The target is RNA polymerase subunit sigma-70 from Phaeodactylibacter, possibly a single domain of it.

Target sequence: MPNKAKHPAPDFETVLQQHRGIIFKVARLYTRNEADFEDLVQDISIQIWQSLGNYKPAYALSTWLYRIALNVSIDRLRREERRQRHQEVFEALPHTGQPGQPSGRSEQLYRWVQALPPLERALMLLYLEDYPHGEIGEMLGISKSNVGTKISRLKQRLKKELK

Starting nanobody, numbered sequentially along the chain: QVQLVESGGGLVQAEGSLRLSCLVSGDISILSSLGWYRQAPGKQREFVARILTFYDLSYADSVRGRFTISKDNSKKTLYLQMGSLQPEDTAVYYCRLKLKGTYWGQGTQVTVSS

Every structure and outcome here is a computed prediction, and none rests on a binding measurement.

What happens when the starting nanobody takes the mutations Thr53Ser in CDR2 and Lys98Gln in CDR3?

Prediction: Computed binding goes down sharply, and the variant cannot be placed reliably on the target. Thr53 only grazes the surface, whereas Lys98 forms a salt bridge with target Asp39 and a backbone hydrogen bond to target Gln42. Neutral glutamine cannot keep the salt bridge, which makes it the likelier cause. The starting design remains the current lead.

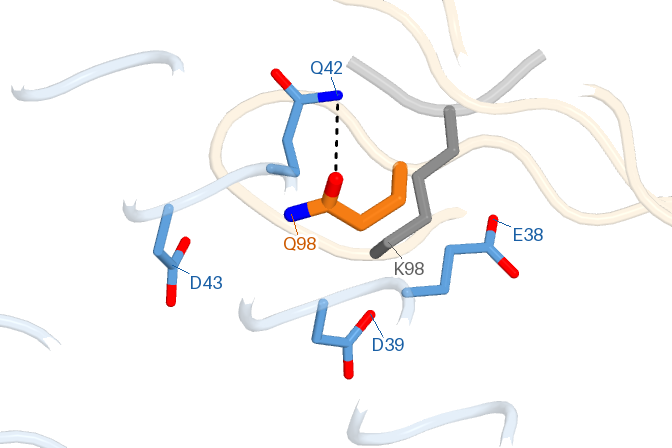
Lys98Gln near target Glu38, Asp39 and Gln42, with the old side chain gray, the new one orange and target residues blue. In every panel, a dashed line is a polar contact in that particular model; the text counts only contacts that most of the models share.

How does the nanobody respond to Thr53Pro and Asp56Tyr, both in CDR2?

Prediction: Computed binding goes up, and this variant becomes the current lead. Asp56 lay against target Arg20 and Phe24, forming a salt bridge with the arginine. Tyr56 gives up that bridge, rests against target Phe24 and Phe37, and hydrogen-bonds to target Arg28. A ring with a polar tip seems well suited to this aromatic patch. Pro53 settles against target Ser45 and the whole pose shifts, so neither mutation can claim the gain alone.

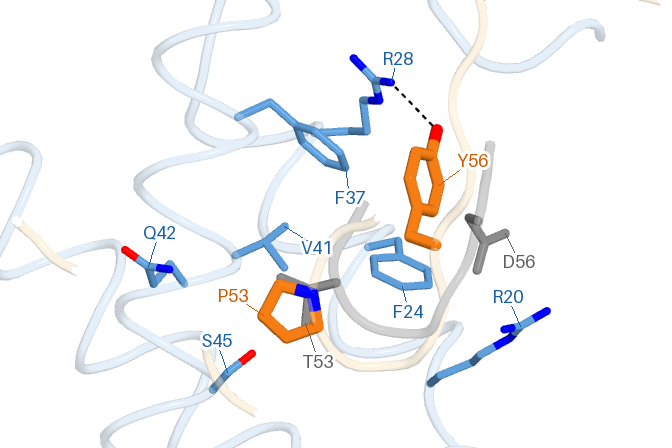
Asp56Tyr and Thr53Pro with target Arg20, Phe24, Arg28, Phe37 and Ser45.

What comes of pairing Ser33Arg in CDR1 with Tyr56Met?

Prediction: Computed binding falls steeply, and no dependable pose emerges. Ser33 sits against target Glu38 and hydrogen-bonds to it, so arginine, despite its complementary charge, may be too long. Methionine also lacks the ring and hydroxyl that Tyr56 offers target Phe24, Phe37 and Arg28. Either change could be responsible.

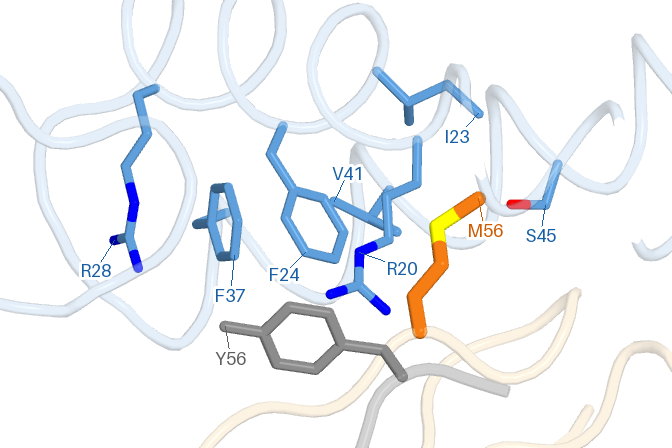
Tyr56Met beside target Phe24, Arg28 and Phe37.

What do Leu31Ser in CDR1 and Lys98Arg do to the current lead?

Prediction: Computed binding holds about level, so the lead is unchanged. Leu31 nestles against target Ser45, Ile46 and Trp49. Serine replaces that packing with hydrogen bonds to the target's Ser45 and Ile46 backbone, perhaps an even trade, and keeps the backbone bond to target Gln42. Arg98 preserves the salt bridge to target Asp39, suggesting that either positive side chain can serve.

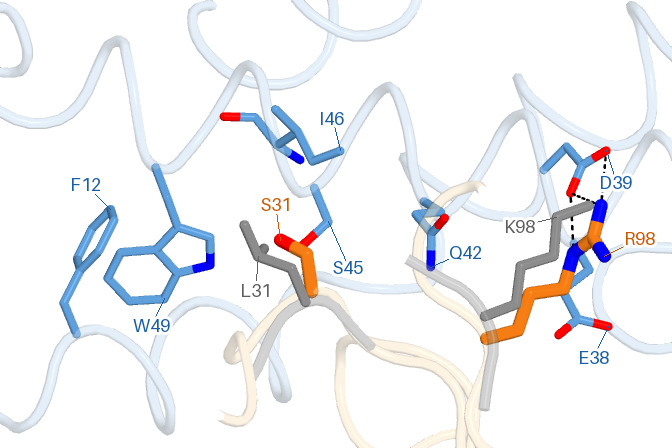
Leu31Ser and Lys98Arg with target Asp39, Gln42, Ser45, Ile46 and Trp49.

What if the CDR1 neighbours change together, as Ser32Asp and Ser33Arg?

Prediction: There is a large drop in computed binding, and the pose is uncertain. Ser32 only brushes target Gln42, though aspartate would bring negative charge near an acidic stretch of the target. Both variants containing Arg33 fare badly, which casts suspicion on replacing the small serine at target Glu38, without isolating that change.

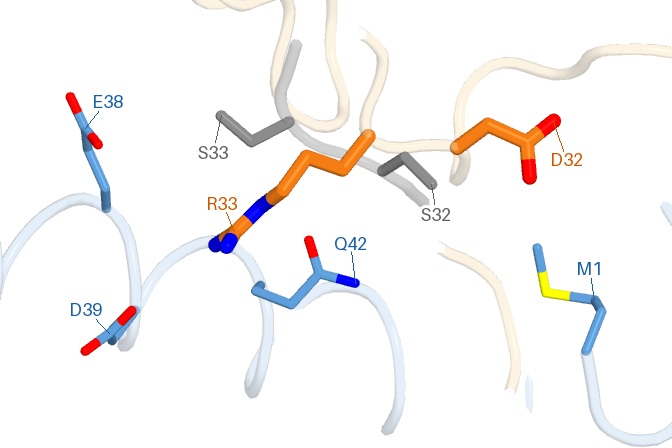
Ser33Arg and Ser32Asp near target Glu38, Asp39 and Gln42.

Where do Ile28Asn in CDR1 and Tyr55Asp in CDR2 take the design?

Prediction: Up goes computed binding, and both mutations enter the current lead. Position 28 has no lasting target contact before or after. Tyr55 made a backbone hydrogen bond to target Arg20, while Asp55 only skims target Gln17 and Arg20. A negative charge near that arginine may help, but the contacts do not explain the gain.

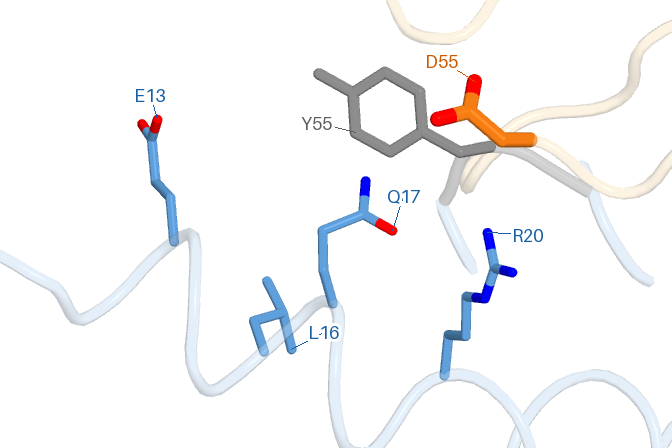
Tyr55Asp beside target Gln17 and Arg20.

How does CDR2 fare with Phe54Glu and Tyr56Asp?

Prediction: Computed binding goes down a long way, with no trustworthy placement on the target. Phe54 occupies a largely hydrophobic pocket lined by target Leu16, Arg20, Ile23, Phe24, Ser45 and Ile48, where burying a charge should be costly. Asp56 gives up the tyrosine's aromatic contacts, but the starting design held a pose with that aspartate, so Glu54 is the stronger suspect.

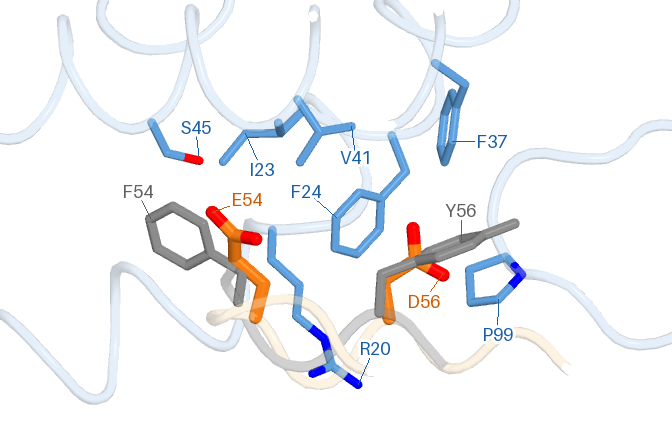
Phe54Glu and Tyr56Asp, laid onto the current lead's pose, with target Arg20, Ile23, Phe24 and Phe37.

What is the effect of Ile30Pro in CDR1 together with Tyr56Glu?

Prediction: The variant takes computed binding down sharply. Glu56 still meets target Phe24 but loses Phe37 and the hydrogen bond to Arg28. Ile30 leaned on target Trp49, whereas Pro30 meets target Phe12 instead, and the nanobody's Lys98 loses its backbone bond to target Gln42. The missing ring probably contributes, although proline may also distort CDR1.

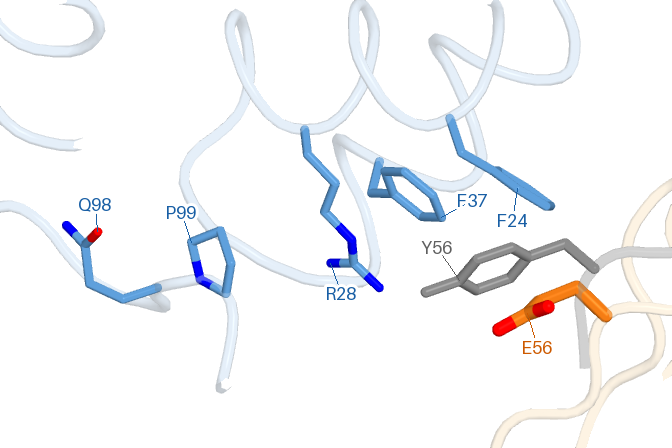
Tyr56Glu near target Phe24, Arg28 and Phe37.

What follows from Ser29Phe in CDR1 and Leu99Phe in CDR3?

Prediction: Computed binding rises, making this variant the current lead. Leu99 had only a glancing contact with target Gln42, while Phe99 lies against both Gln42 and Ile46 of the target. Position 29 has no persistent contact as either residue. The broader ring at 99 is the more evident explanation, though the mutations are not tested apart.

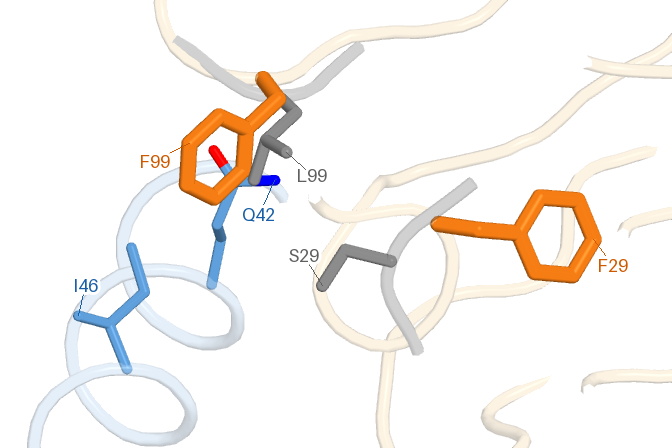
Leu99Phe and Ser29Phe, shown with target Gln42 and Ile46.

How do Leu52Arg in CDR2 and Lys98Thr play out?

Prediction: Computed binding drops heavily, and the model finds no convincing pose. Leu52 fits against target Phe37, Glu38 and Val41, a partly hydrophobic surface that may not accommodate a long, charged side chain. Threonine at 98 cannot form the salt bridge to target Asp39. Both variants that neutralize this position do badly, although each carries another mutation.

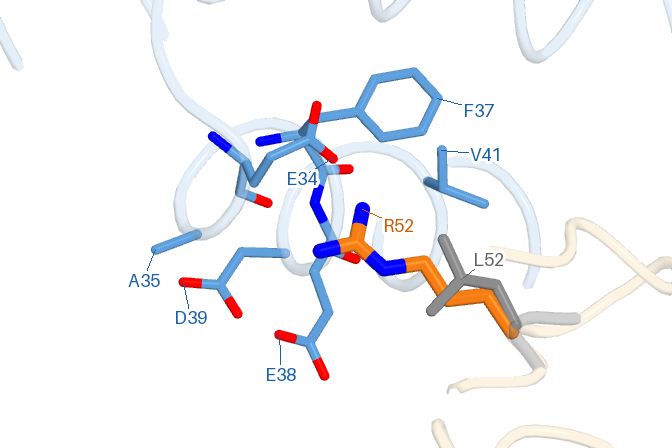
Leu52Arg, laid onto the current lead's pose, with target Phe37, Glu38 and Val41.

What about Ser32Tyr with the CDR2 mutation Ser58Thr?

Prediction: Computed binding is essentially unchanged, and the current lead stays. Tyr32 only brushes target Gln42, as serine did, and position 58 has no regular contact either way. The nanobody's Arg50 gains a salt bridge to target Glu34 without evident benefit. The extra bulk seems to find little to engage.

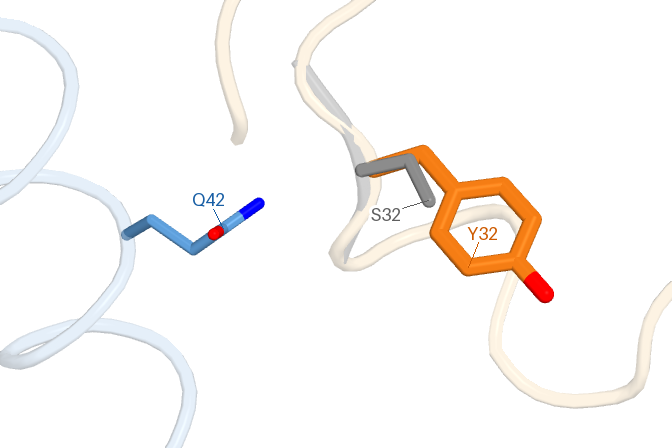
Ser32Tyr beside target Gln42.

What results from Leu57Ile in CDR2 and Lys100Arg in CDR3?

Prediction: No real change appears in computed binding, so neither mutation is kept. Position 57 makes no sustained contact as leucine or isoleucine, and both lysine and arginine at 100 merely graze target Gln42. These swaps preserve the chemistry at peripheral positions, which probably explains their lack of effect.

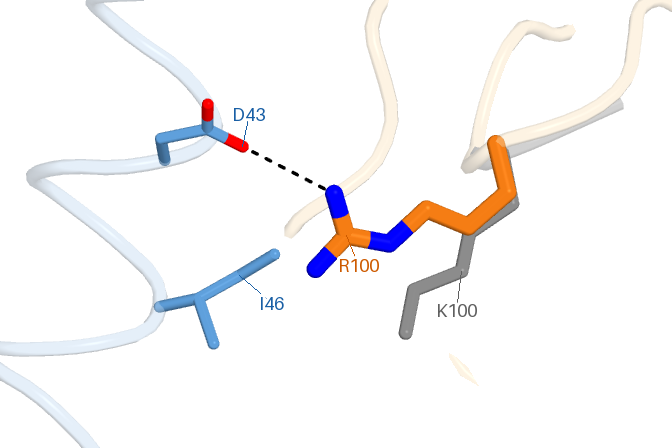
Lys100Arg near target Asp43 and Ile46.

How does the current lead respond to Ser32Arg and Phe99Val?

Prediction: Computed binding goes down. Valine gives up the phenylalanine's close fit against target Gln42 and Ile46, only skimming target Asp39 and Gln42. Arg32 remains at the margin, and the nanobody's Leu31 loses its backbone bond to target Gln42. The decline fits a useful role for the ring at 99, though the arginine may contribute.

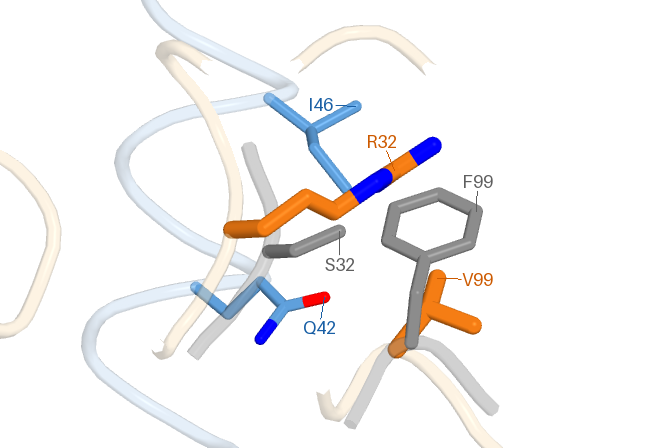
Phe99Val and Ser32Arg with target Gln42 and Ile46.

What happens with Leu31Val and Phe54Tyr?

Prediction: This pair lowers computed binding. Val31 retains the leucine's contacts with target Gln42, Ser45, Ile46 and Trp49. Tyr54 occupies the same pocket as phenylalanine but lacks the backbone hydrogen bond to target Gln17 that Phe54 makes in the current lead. The added hydroxyl may sit poorly among hydrophobic side chains, although such similar contacts leave the cause uncertain.

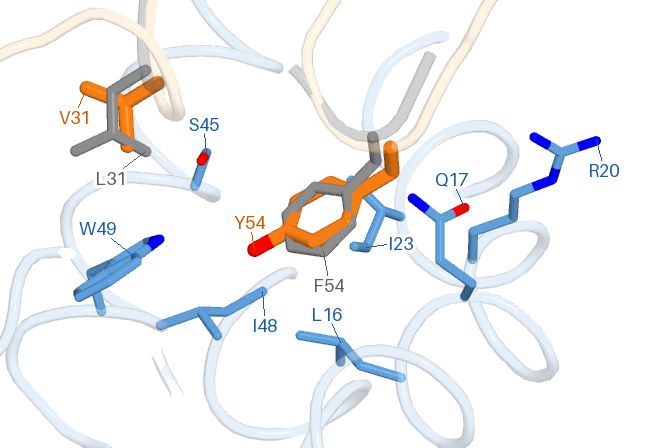
Phe54Tyr and Leu31Val with target Leu16, Gln17, Ile23, Ser45 and Trp49.

What do Ser33Tyr and Phe54Trp bring?

Prediction: Computed binding goes down by a wide margin, and the pose shifts. Trp54 keeps target Leu16 and Phe24 and reaches Val41, but loses Arg20, Ile23, Ser45, Ile48 and the backbone bonds. Tyr33 lies against target Glu38 and Gln42 and hydrogen-bonds to their backbone, while the nanobody's Arg50 and Leu52 lose their packing against Glu38. The larger side chains appear to push the nanobody out of its seat.

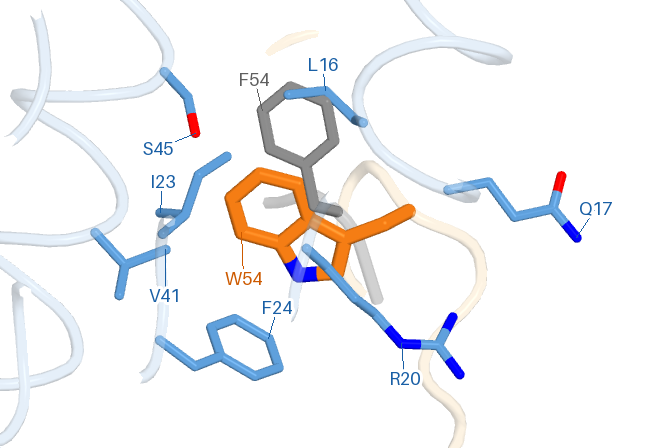
Phe54Trp among target Leu16, Arg20, Ile23, Phe24 and Val41.

How does CDR1 fare with Ile30Thr and Ser32Thr?

Prediction: Computed binding stays about where it was, as does the current lead. Thr30 gives up the isoleucine's contact with target Trp49, and Thr32, like serine, only grazes target Gln42. The Trp49 contact therefore looks dispensable at position 30.

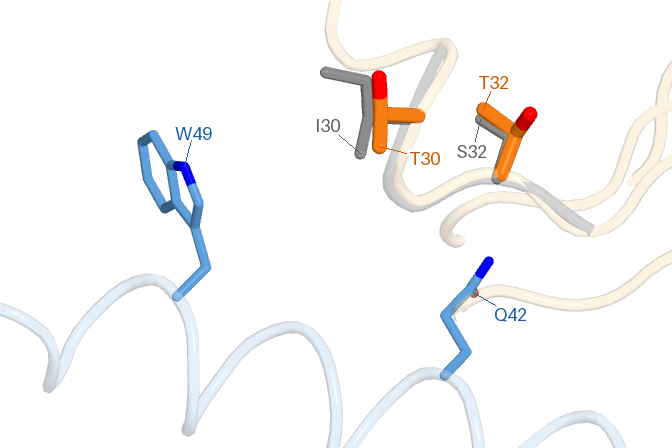
Ile30Thr and Ser32Thr with target Gln42 and Trp49.

What comes of Leu52Phe combined with Phe54Gly?

Prediction: Computed binding declines. Glycine vacates the pocket, retaining only a backbone hydrogen bond to target Arg20. Phe52 keeps target Phe37 and Glu38 but loses Val41. The nanobody's Ile30 and Leu31 pick up contacts with target Phe12, which may soften the loss. An empty pocket may cost less than a charged or overfilled one, though the accompanying mutations blur that comparison.

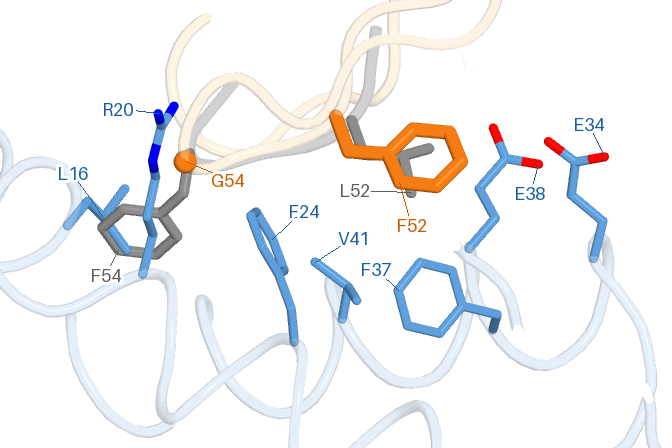
Phe54Gly and Leu52Phe with target Leu16, Arg20, Phe24, Phe37 and Val41.

The best design overall carries Ile28Asn, Ser29Phe, Thr53Pro, Tyr55Asp, Asp56Tyr and Leu99Phe. Its computed binding is far above that of the starting nanobody, and its interface is modelled with confidence.

Final sequence: QVQLVESGGGLVQAEGSLRLSCLVSGDNFILSSLGWYRQAPGKQREFVARILPFDYLSYADSVRGRFTISKDNSKKTLYLQMGSLQPEDTAVYYCRLKFKGTYWGQGTQVTVSS

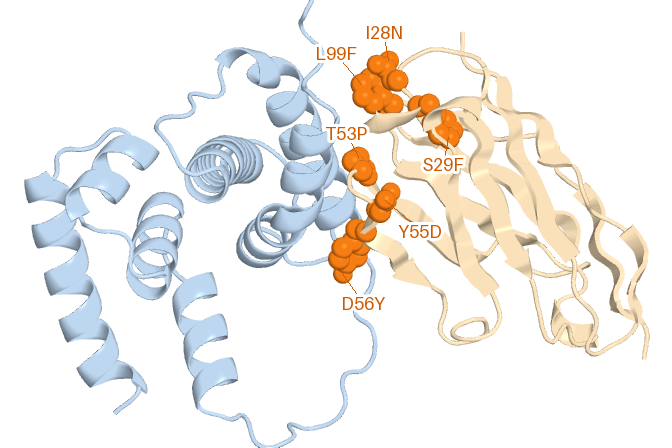
The final complex, with the target pale blue, the nanobody pale orange and side chains that differ from the start as orange spheres.

Against this helical surface, the predictions favor aromatic side chains matched to their sites. Nanobody Phe54 fills the pocket around target Leu16, Ile23, Phe24 and Ile48. Tyr56 covers target Phe24 and Phe37 while bonding to Arg28, and Phe99 rests on target Gln42 and Ile46. In support, Leu52 fits against target Phe37 and Val41, Pro53 meets target Ser45, and Asp55 hydrogen-bonds to target Gln17 in the final model.

At the target's acidic patch, the predictions favor a small serine at nanobody position 33 and Arg96 facing target Glu38, with lysine or arginine at 98 facing target Asp39. Backbone hydrogen bonds from positions 31 and 98 hold target Gln42. Positions 30, 31, 32, 57, 58 and 100 tolerate at least some substitutions.

Since the mutations come in pairs, the cautions are inferences. The predictions favor avoiding charge at 52, any departure from phenylalanine at 54, bulk at 33, a neutral residue at 98, and loss of the rings at 56 and 99.